# Minibinder design against a DUF3783 domain-containing protein from core chlorophytes

Target sequence: MVRIDTDSSGGLGGTTENVFGPLAVLVVGFLPEEYQAFRAMMVDIEADMVKVVPCSKALLAGSLQQAMESEYPQYEQPPLGQRRALFLSGMYGSEVVELIAAYREAGLPPCAFAAAVPNNWQRNVKELSEAVWRDHAAMMAKQQQQPGGIEDSY

Starting binder: DEEDEKEYEELLDEMEKLYNEVVKNSINFSELAEKKFDEFIEKHSDLIRKNLKRFKKRREERERRR

A model of the two together, with the target as the first chain:
Amino acid sequence: MVRIDTDSSGGLGGTTENVFGPLAVLVVGFLPEEYQAFRAMMVDIEADMVKVVPCSKALLAGSLQQAMESEYPQYEQPPLGQRRALFLSGMYGSEVVELIAAYREAGLPPCAFAAAVPNNWQRNVKELSEAVWRDHAAMMAKQQQQPGGIEDSY
Amino acid sequence: DEEDEKEYEELLDEMEKLYNEVVKNSINFSELAEKKFDEFIEKHSDLIRKNLKRFKKRREERERRR
């Protein structure tokens, strides 16, 4: 069970309760070369203390908690058609933003990002991955239809 | 370079605020959250790129203060 750290809240207005889960990243749907490149990225930014969990078929069948708490599962090639997703656990908000930035700088293929939170901790990994991808795909479609949305500031 | 570190420390605070806003309003990265992350990262890309390699050091310092 994860403790929410409130000791640093005085500097940031008491929102550190959003740090949830063990320090880990669940990697879903990455082909062998993609997984290796992601691992290399994590080493390159000196984030190798973060447990990297490759999502196997067995882990897809379980809860997010079970996957994040697994002890060093071996890489297994994902099922055909499994979309790429990264679930981020136990990170401070700045660390999440930095990881996303590093991911883009490394030129890795597009994936959906999500954070582990109390609300999704007990949910099935396959279900979560499909939901996260569905939201991500809808987002991409809207941005293509509305390329000027970022510039619409009055 | 030490001035870049100070500037980056302030940027880390801004990252924290952005993330907390996103998580409070969504369990996943919604359209608005992803757009805000993209805009933030693009705006500060040079400073972020210079500072990405200190993840472990910053985590250790933050955990030491707890």

All structures and outcomes here were computed, and none has been confirmed by experiment.

## 1. K35E

Binder K35, in helix 2, had no consistent contact with the target. Changing it to glutamate came out ahead in the prediction, and this design became the current lead. E35 lay against target M139, which probably helped, although binder E31 now sat near the like charge of target D135.

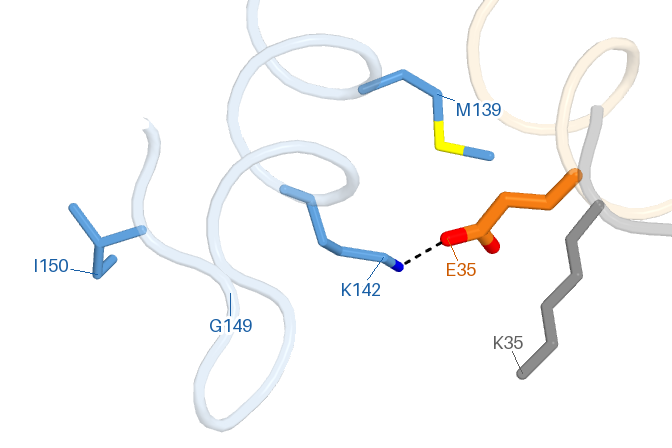
K35E near target M139 and K142, with the old side chain gray, the new one orange and target residues blue. The close-ups each come from a single predicted structure, whose polar contacts are dashed; a bond that most other predictions lack is treated as absent in the text.

## 2. Y19F and R62Y

Binder Y19 in helix 1 rested on target G93, V96 and A115, and R62 in helix 3 on target Y92. The pair was computed to be unfavorable and was dropped. F19 kept the same partners, while Y62 retained Y92 and added a hydrogen bond to target S94. The cost may have arisen elsewhere, as hydrogen bonds from binder E16 to S94 and binder K53 to the target D44 backbone disappeared.

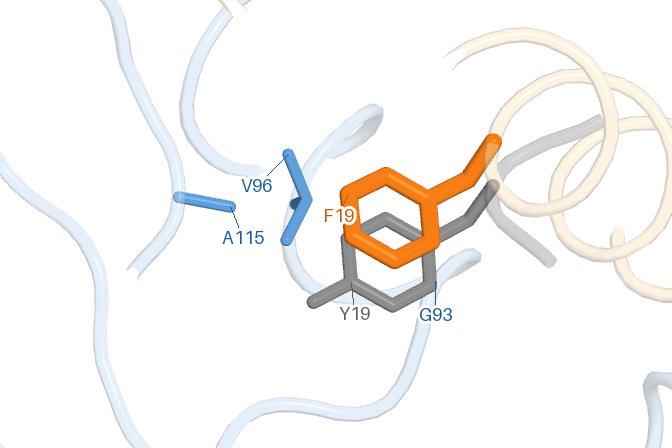
Y19F with target G93, V96 and A115.

## 3. K56M and R62L

In helix 3, binder K56 touched target E46 and M49 and shared a backbone hydrogen bond with E46, while R62 leaned on target Y92. The design fell behind the current lead in the prediction. M56 kept the backbone bond and M49 but no longer packed against E46, and L62 touched target Y92 and E95. Removing positive charges near acidic residues may have hurt, and binder E16 and K53 lost the same bonds as in design 2.

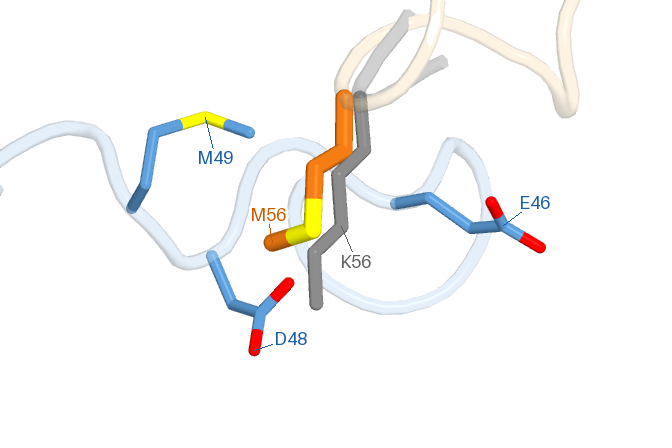
K56M beside target E46, D48 and M49.

## 4. I41V

Binder I41 in helix 2 sat against target I100, A101 and R104. Shortening it was computed to be unfavorable, so isoleucine stayed. V41 no longer reached I100, and the binder shifted, gaining some contacts but pulling its M15 off target S94 and E98. Isoleucine's extra carbon probably helped seat helix 2 on this hydrophobic patch.

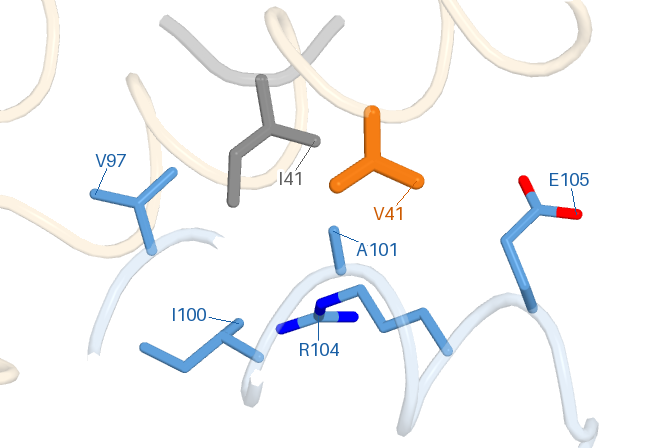
I41V with target I100, A101 and R104.

## 5. S30Y and A33S

In the loop after helix 1, binder S30 hydrogen-bonded to the backbone of target V132, and A33 had no regular partner. The prediction put this design ahead, and both substitutions were kept. Y30 packed against target N120, L128 and V132 and formed a backbone hydrogen bond with strand residue A115. Since S33 made no lasting contact, the ring's fit into this partly hydrophobic site was the likelier cause, though it was not tested alone.

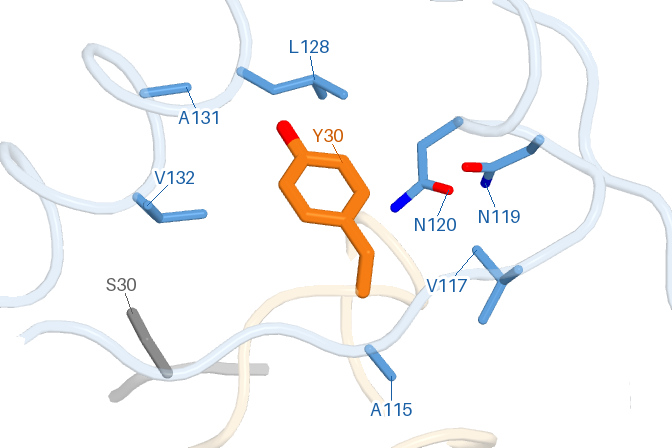
S30Y near target A115, N120, L128 and V132, with the old binder laid onto the new pose.

## 6. E16D, N20D, S45R and K56R

In helix 1, binder E16 hydrogen-bonded to target G93 and S94, and N20 touched target T15. Binder S45 in helix 2 had no stable partner, and K56 lay against target E46 and M49. Together the substitutions were computed to be favorable and gave a new lead.

R45 formed a salt bridge with target E105, and R56 added one with target D48 while keeping lysine's contacts. D16 held only the S94 backbone, and D20 lost touch with the target. The new charge pairs may have outweighed these losses and those of binder D38 and E42 at target R104, but no substitution was isolated.

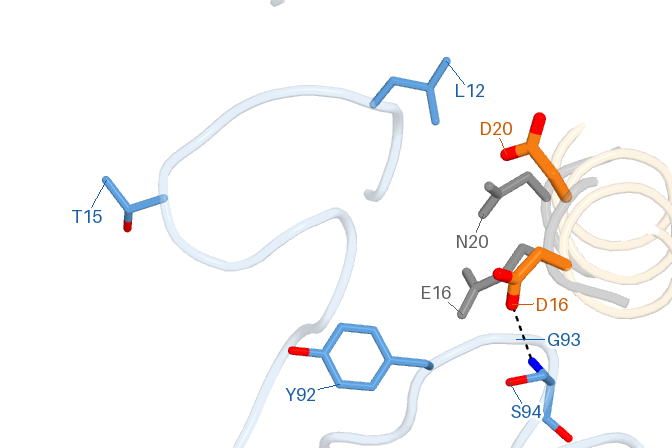
E16D and N20D near target T15, G93 and S94.

## 7. E31S and K50R

Binder loop residue E31 pressed against the like-charged target D135, while K50 in helix 2 had no persistent contact. This pair came out ahead in the prediction and was carried forward. S31 hydrogen-bonded to D135, R50 remained unengaged, and binder D38 and E42 regained their bonds to target R104. Trading repulsion for a hydrogen bond was the most plausible explanation.

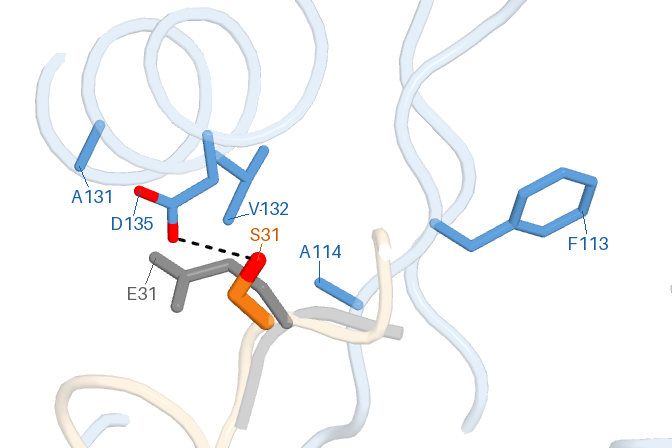
E31S with target V132 and D135.

## 8. F40V and K53Y

Binder F40 in helix 2 covered target V97, and K53, in the following loop, hydrogen-bonded to the target D44 backbone. The computed result was strongly unfavorable, and neither substitution was kept. V40 lost contact, and Y53 made a backbone hydrogen bond with target E98 as the binder moved. Binder M15 left target S94 and E98, and Y30 lost a bond to target R123. Either the smaller side chain at 40 or the lost charge at 53 could have unseated the binder.

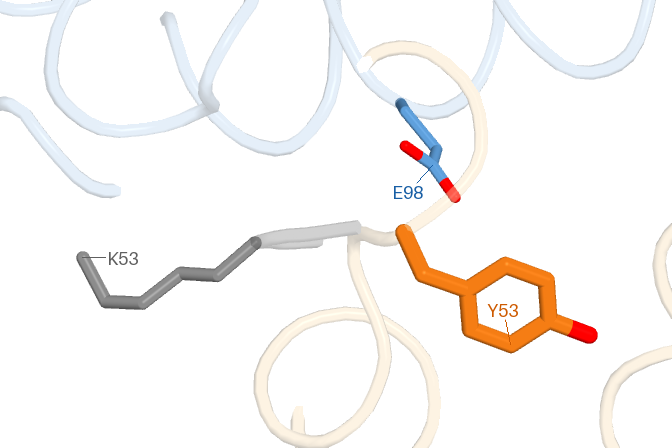
K53Y and target E98, with the old binder laid onto the new pose.

## 9. F29K and E34S

Binder loop residues F29 and E34 only grazed target V117 and M139, respectively. In the prediction the design moved ahead, becoming the current lead. K29 brushed V117 and target N119, and S34 still just reached M139. These faint contacts did not explain the gain.

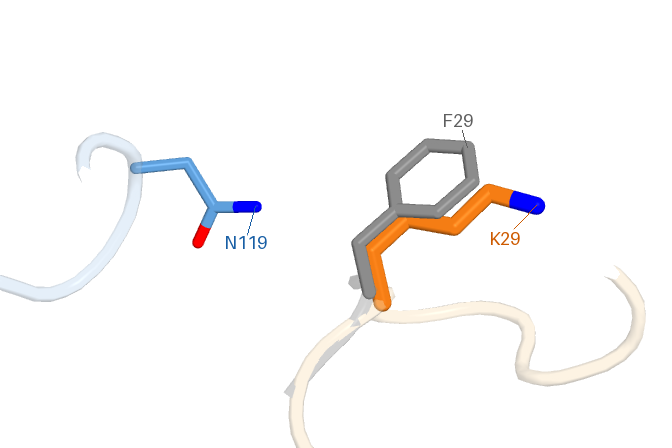
F29K beside target N119.

## 10. N28A and I41P

Binder loop residue N28 hydrogen-bonded to target N119 and D135, and I41 rested on target I100, A101 and R104. The design finished far behind in the prediction and was discarded. It could not be placed reliably on the target. Proline probably disrupted helix 2, and alanine lacks a hydrogen-bonding side chain, but their effects could not be separated.

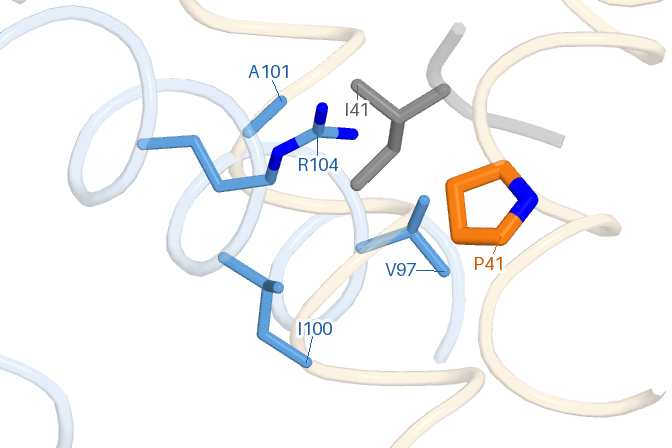
I41P near target I100, A101 and R104, with the variant laid onto the earlier design's pose.

## 11. Y30F, S31N, S33H and R49K

Binder Y30 lay among target V117, N120, L128 and V132 and hydrogen-bonded to R123. Binder S31 bonded to target D135, S33 touched D135, H136 and M139, and R49 in helix 2 lay against E105. The set was computed to be unfavorable, leaving the lead unchanged.

F30 preserved the packing but, lacking a hydroxyl, lost the R123 bond. N31 still bonded to D135 without packing against it, and H33 touched only M139. A looser loop fit probably outweighed the salt bridge that K49 gained with E105.

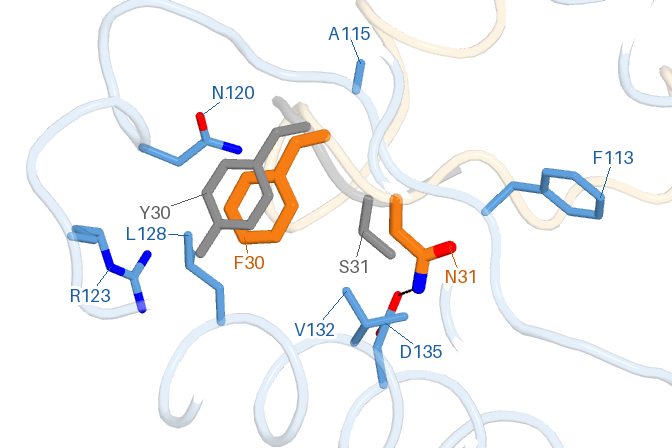
Y30F and S31N with target R123, L128, V132 and D135.

## 12. Y30Q and R66Y

Binder Y30 occupied its site by target V117, R123 and L128, and the terminal R66 hydrogen-bonded to target Y92. The prediction placed this design behind the current lead. Q30 kept target A115 and V132 and hydrogen-bonded to N120, but lost V117, R123 and L128. Y66 found no partner, and binder N28 lost its bond to target D135. Glutamine probably filled the site less well than tyrosine, though the change at 66 may have contributed.

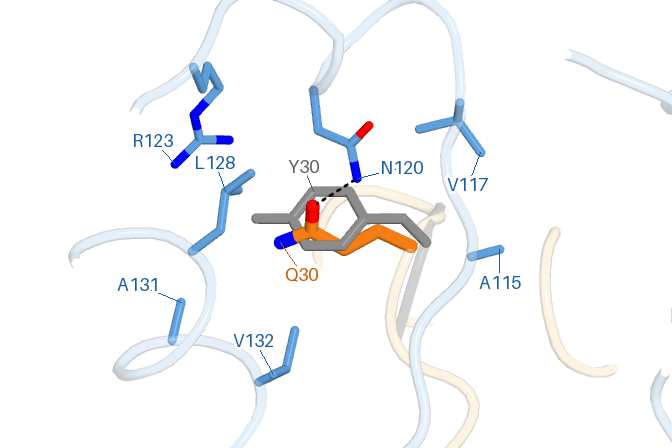
Y30Q among target V117, N120, R123, L128 and V132.

## 13. F37I and R45L

In helix 2, binder F37 lay on target V97 and I100, and R45 formed a salt bridge with target E105. The design came out about level in the prediction and was not adopted. I37 kept only I100, and L45 packed against E105 without a charge pair. Neither the ring nor that salt bridge appeared essential, unless the substitutions offset each other.

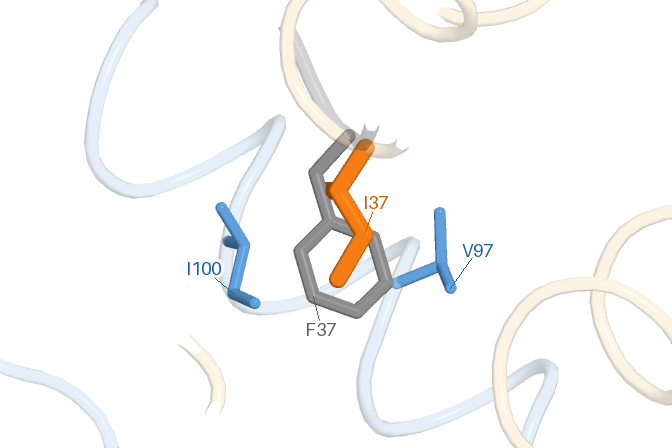
F37I with target V97 and I100.

## 14. Y8T and R56Y

Binder Y8 in helix 1 packed against and hydrogen-bonded to target E98, while R56 engaged target E46, D48 and M49. This combination was computed to be highly unfavorable and was set aside. The binder shifted, leaving T8 without a partner and Y56 just brushing target E105. Binder L32 also left target A115, and I41 left R104. Losing anchors on separate helices probably destabilized the whole arrangement.

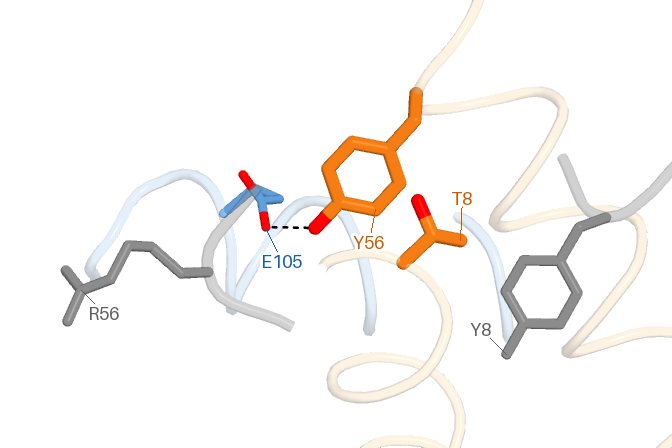
R56Y and Y8T, with target E105 drawn and the old binder laid onto the new pose.

## 15. D20N and R49F

Binder D20 had no regular contact, and R49 rested against target E105. The computed effect was roughly neutral, so the current lead stood. N20 remained unengaged, while F49 touched target A101 as well as E105. Position 49 apparently did not need a positive charge.

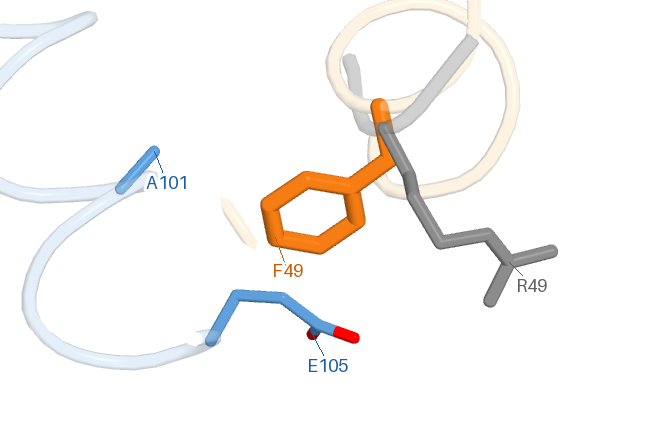
R49F beside target A101 and E105.

## 16. R49Q and E63P

Binder R49 touched target E105, and E63, late in helix 3, packed against and hydrogen-bonded to target Y92. The design came out behind in the prediction and was dropped. Q49 kept its contact, but P63 made none, and binder R59 also left Y92. Given the tolerance at 49 in design 15, distortion of the helix by proline was the likelier cause.

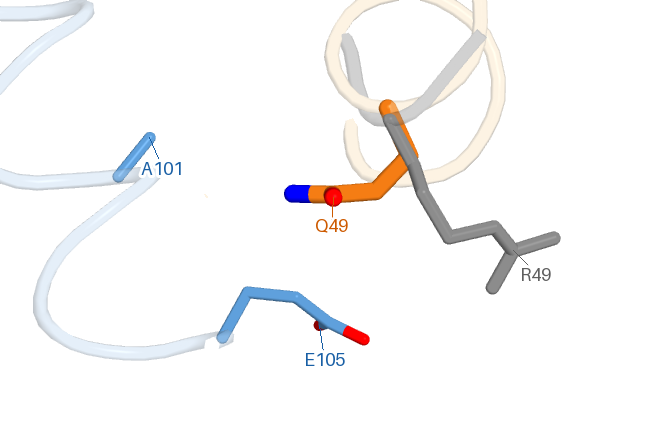
R49Q with target A101 and E105.

## 17. Y30D and F40R

Binder Y30 sat against target V117, N120, L128 and V132, and F40 against target V97. The prediction put the pair far behind, and the lead was retained. No dependable placement of the binder emerged. Both substitutions put charges where aromatic rings had covered hydrophobic surface, so either may have been responsible.

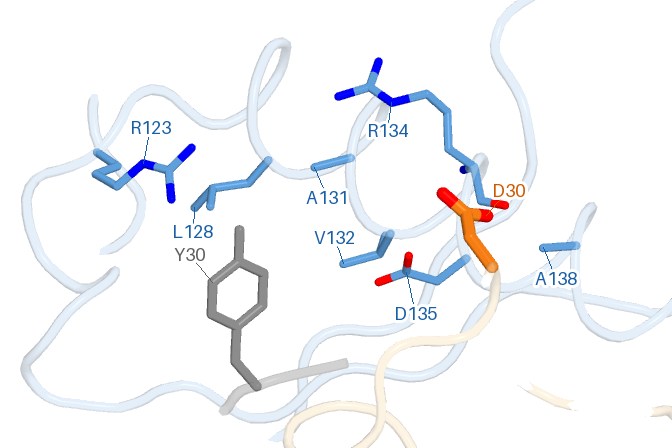
Y30D near target R123, L128, V132 and D135, with the variant laid onto the earlier design's pose.

## 18. L12V, Y19F, R62W and E63D

In helix 1, binder L12 touched target S94, and Y19 touched target G93 and V96. In helix 3, binder R62 and E63 both lay against target Y92, hydrogen-bonding to S94 and Y92, respectively. The set was computed to be markedly unfavorable and was not kept.

V12 scarcely reached S94, while F19 added contacts with target L12 and G13. W62 moved to target T16, and D63 lost contact altogether. The weakened hold on Y92 and S94 probably mattered, though no single substitution could be blamed.

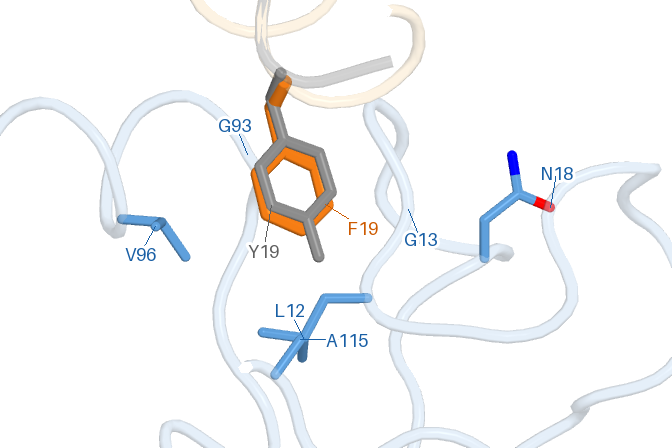
Y19F with target L12, G13, G93 and V96.

## The resulting binder

Design 9 was the best overall, far ahead of the starting binder in the prediction and with a confidently modelled interface. It carried E16D, N20D, F29K, S30Y, E31S, A33S, E34S, K35E, S45R, K50R and K56R.

Final binder: DEEDEKEYEELLDEMDKLYDEVVKNSINKYSLSSEKFDEFIEKHRDLIRRNLKRFRKRREERERRR

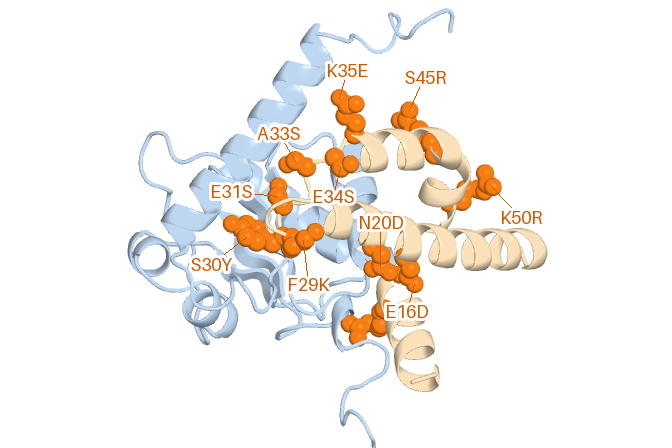
The final complex, with the target pale blue, the binder pale orange and side chains that differ from the start as orange spheres.

## What the target wants from a binder

The predictions favor a binder loop that bonds backbone to backbone with target F113 and A115, through L32 and Y30. Tyrosine suited position 30, its ring meeting target V117, L128 and V132 and its hydroxyl able to bond to R123. Near target D135, they favor neutral polar residues, with asparagine at binder 28 and small serines at 31 and 33. Glutamate at 35 was favored beside target M139.

Along the target helix from G93 to E105, the predictions favor hydrophobic cover from binder M15, F40 and especially I41, with Y8 bonding to target E98. For helix 3, they favor F55 against target M49, arginines at 56, 58 and 59 facing target D48, E98 and E95, and R62 and E63 around target Y92. Binder positions 20, 37, 45 and 49 looked more tolerant.

The predictions argue against shortening binder I41, placing an acid next to target D135, putting proline in the contacting helices, or replacing Y30 or F40 with small or charged residues. Apart from I41V and K35E, every substitution was tested alongside others, so the preferences at other positions remain inferences.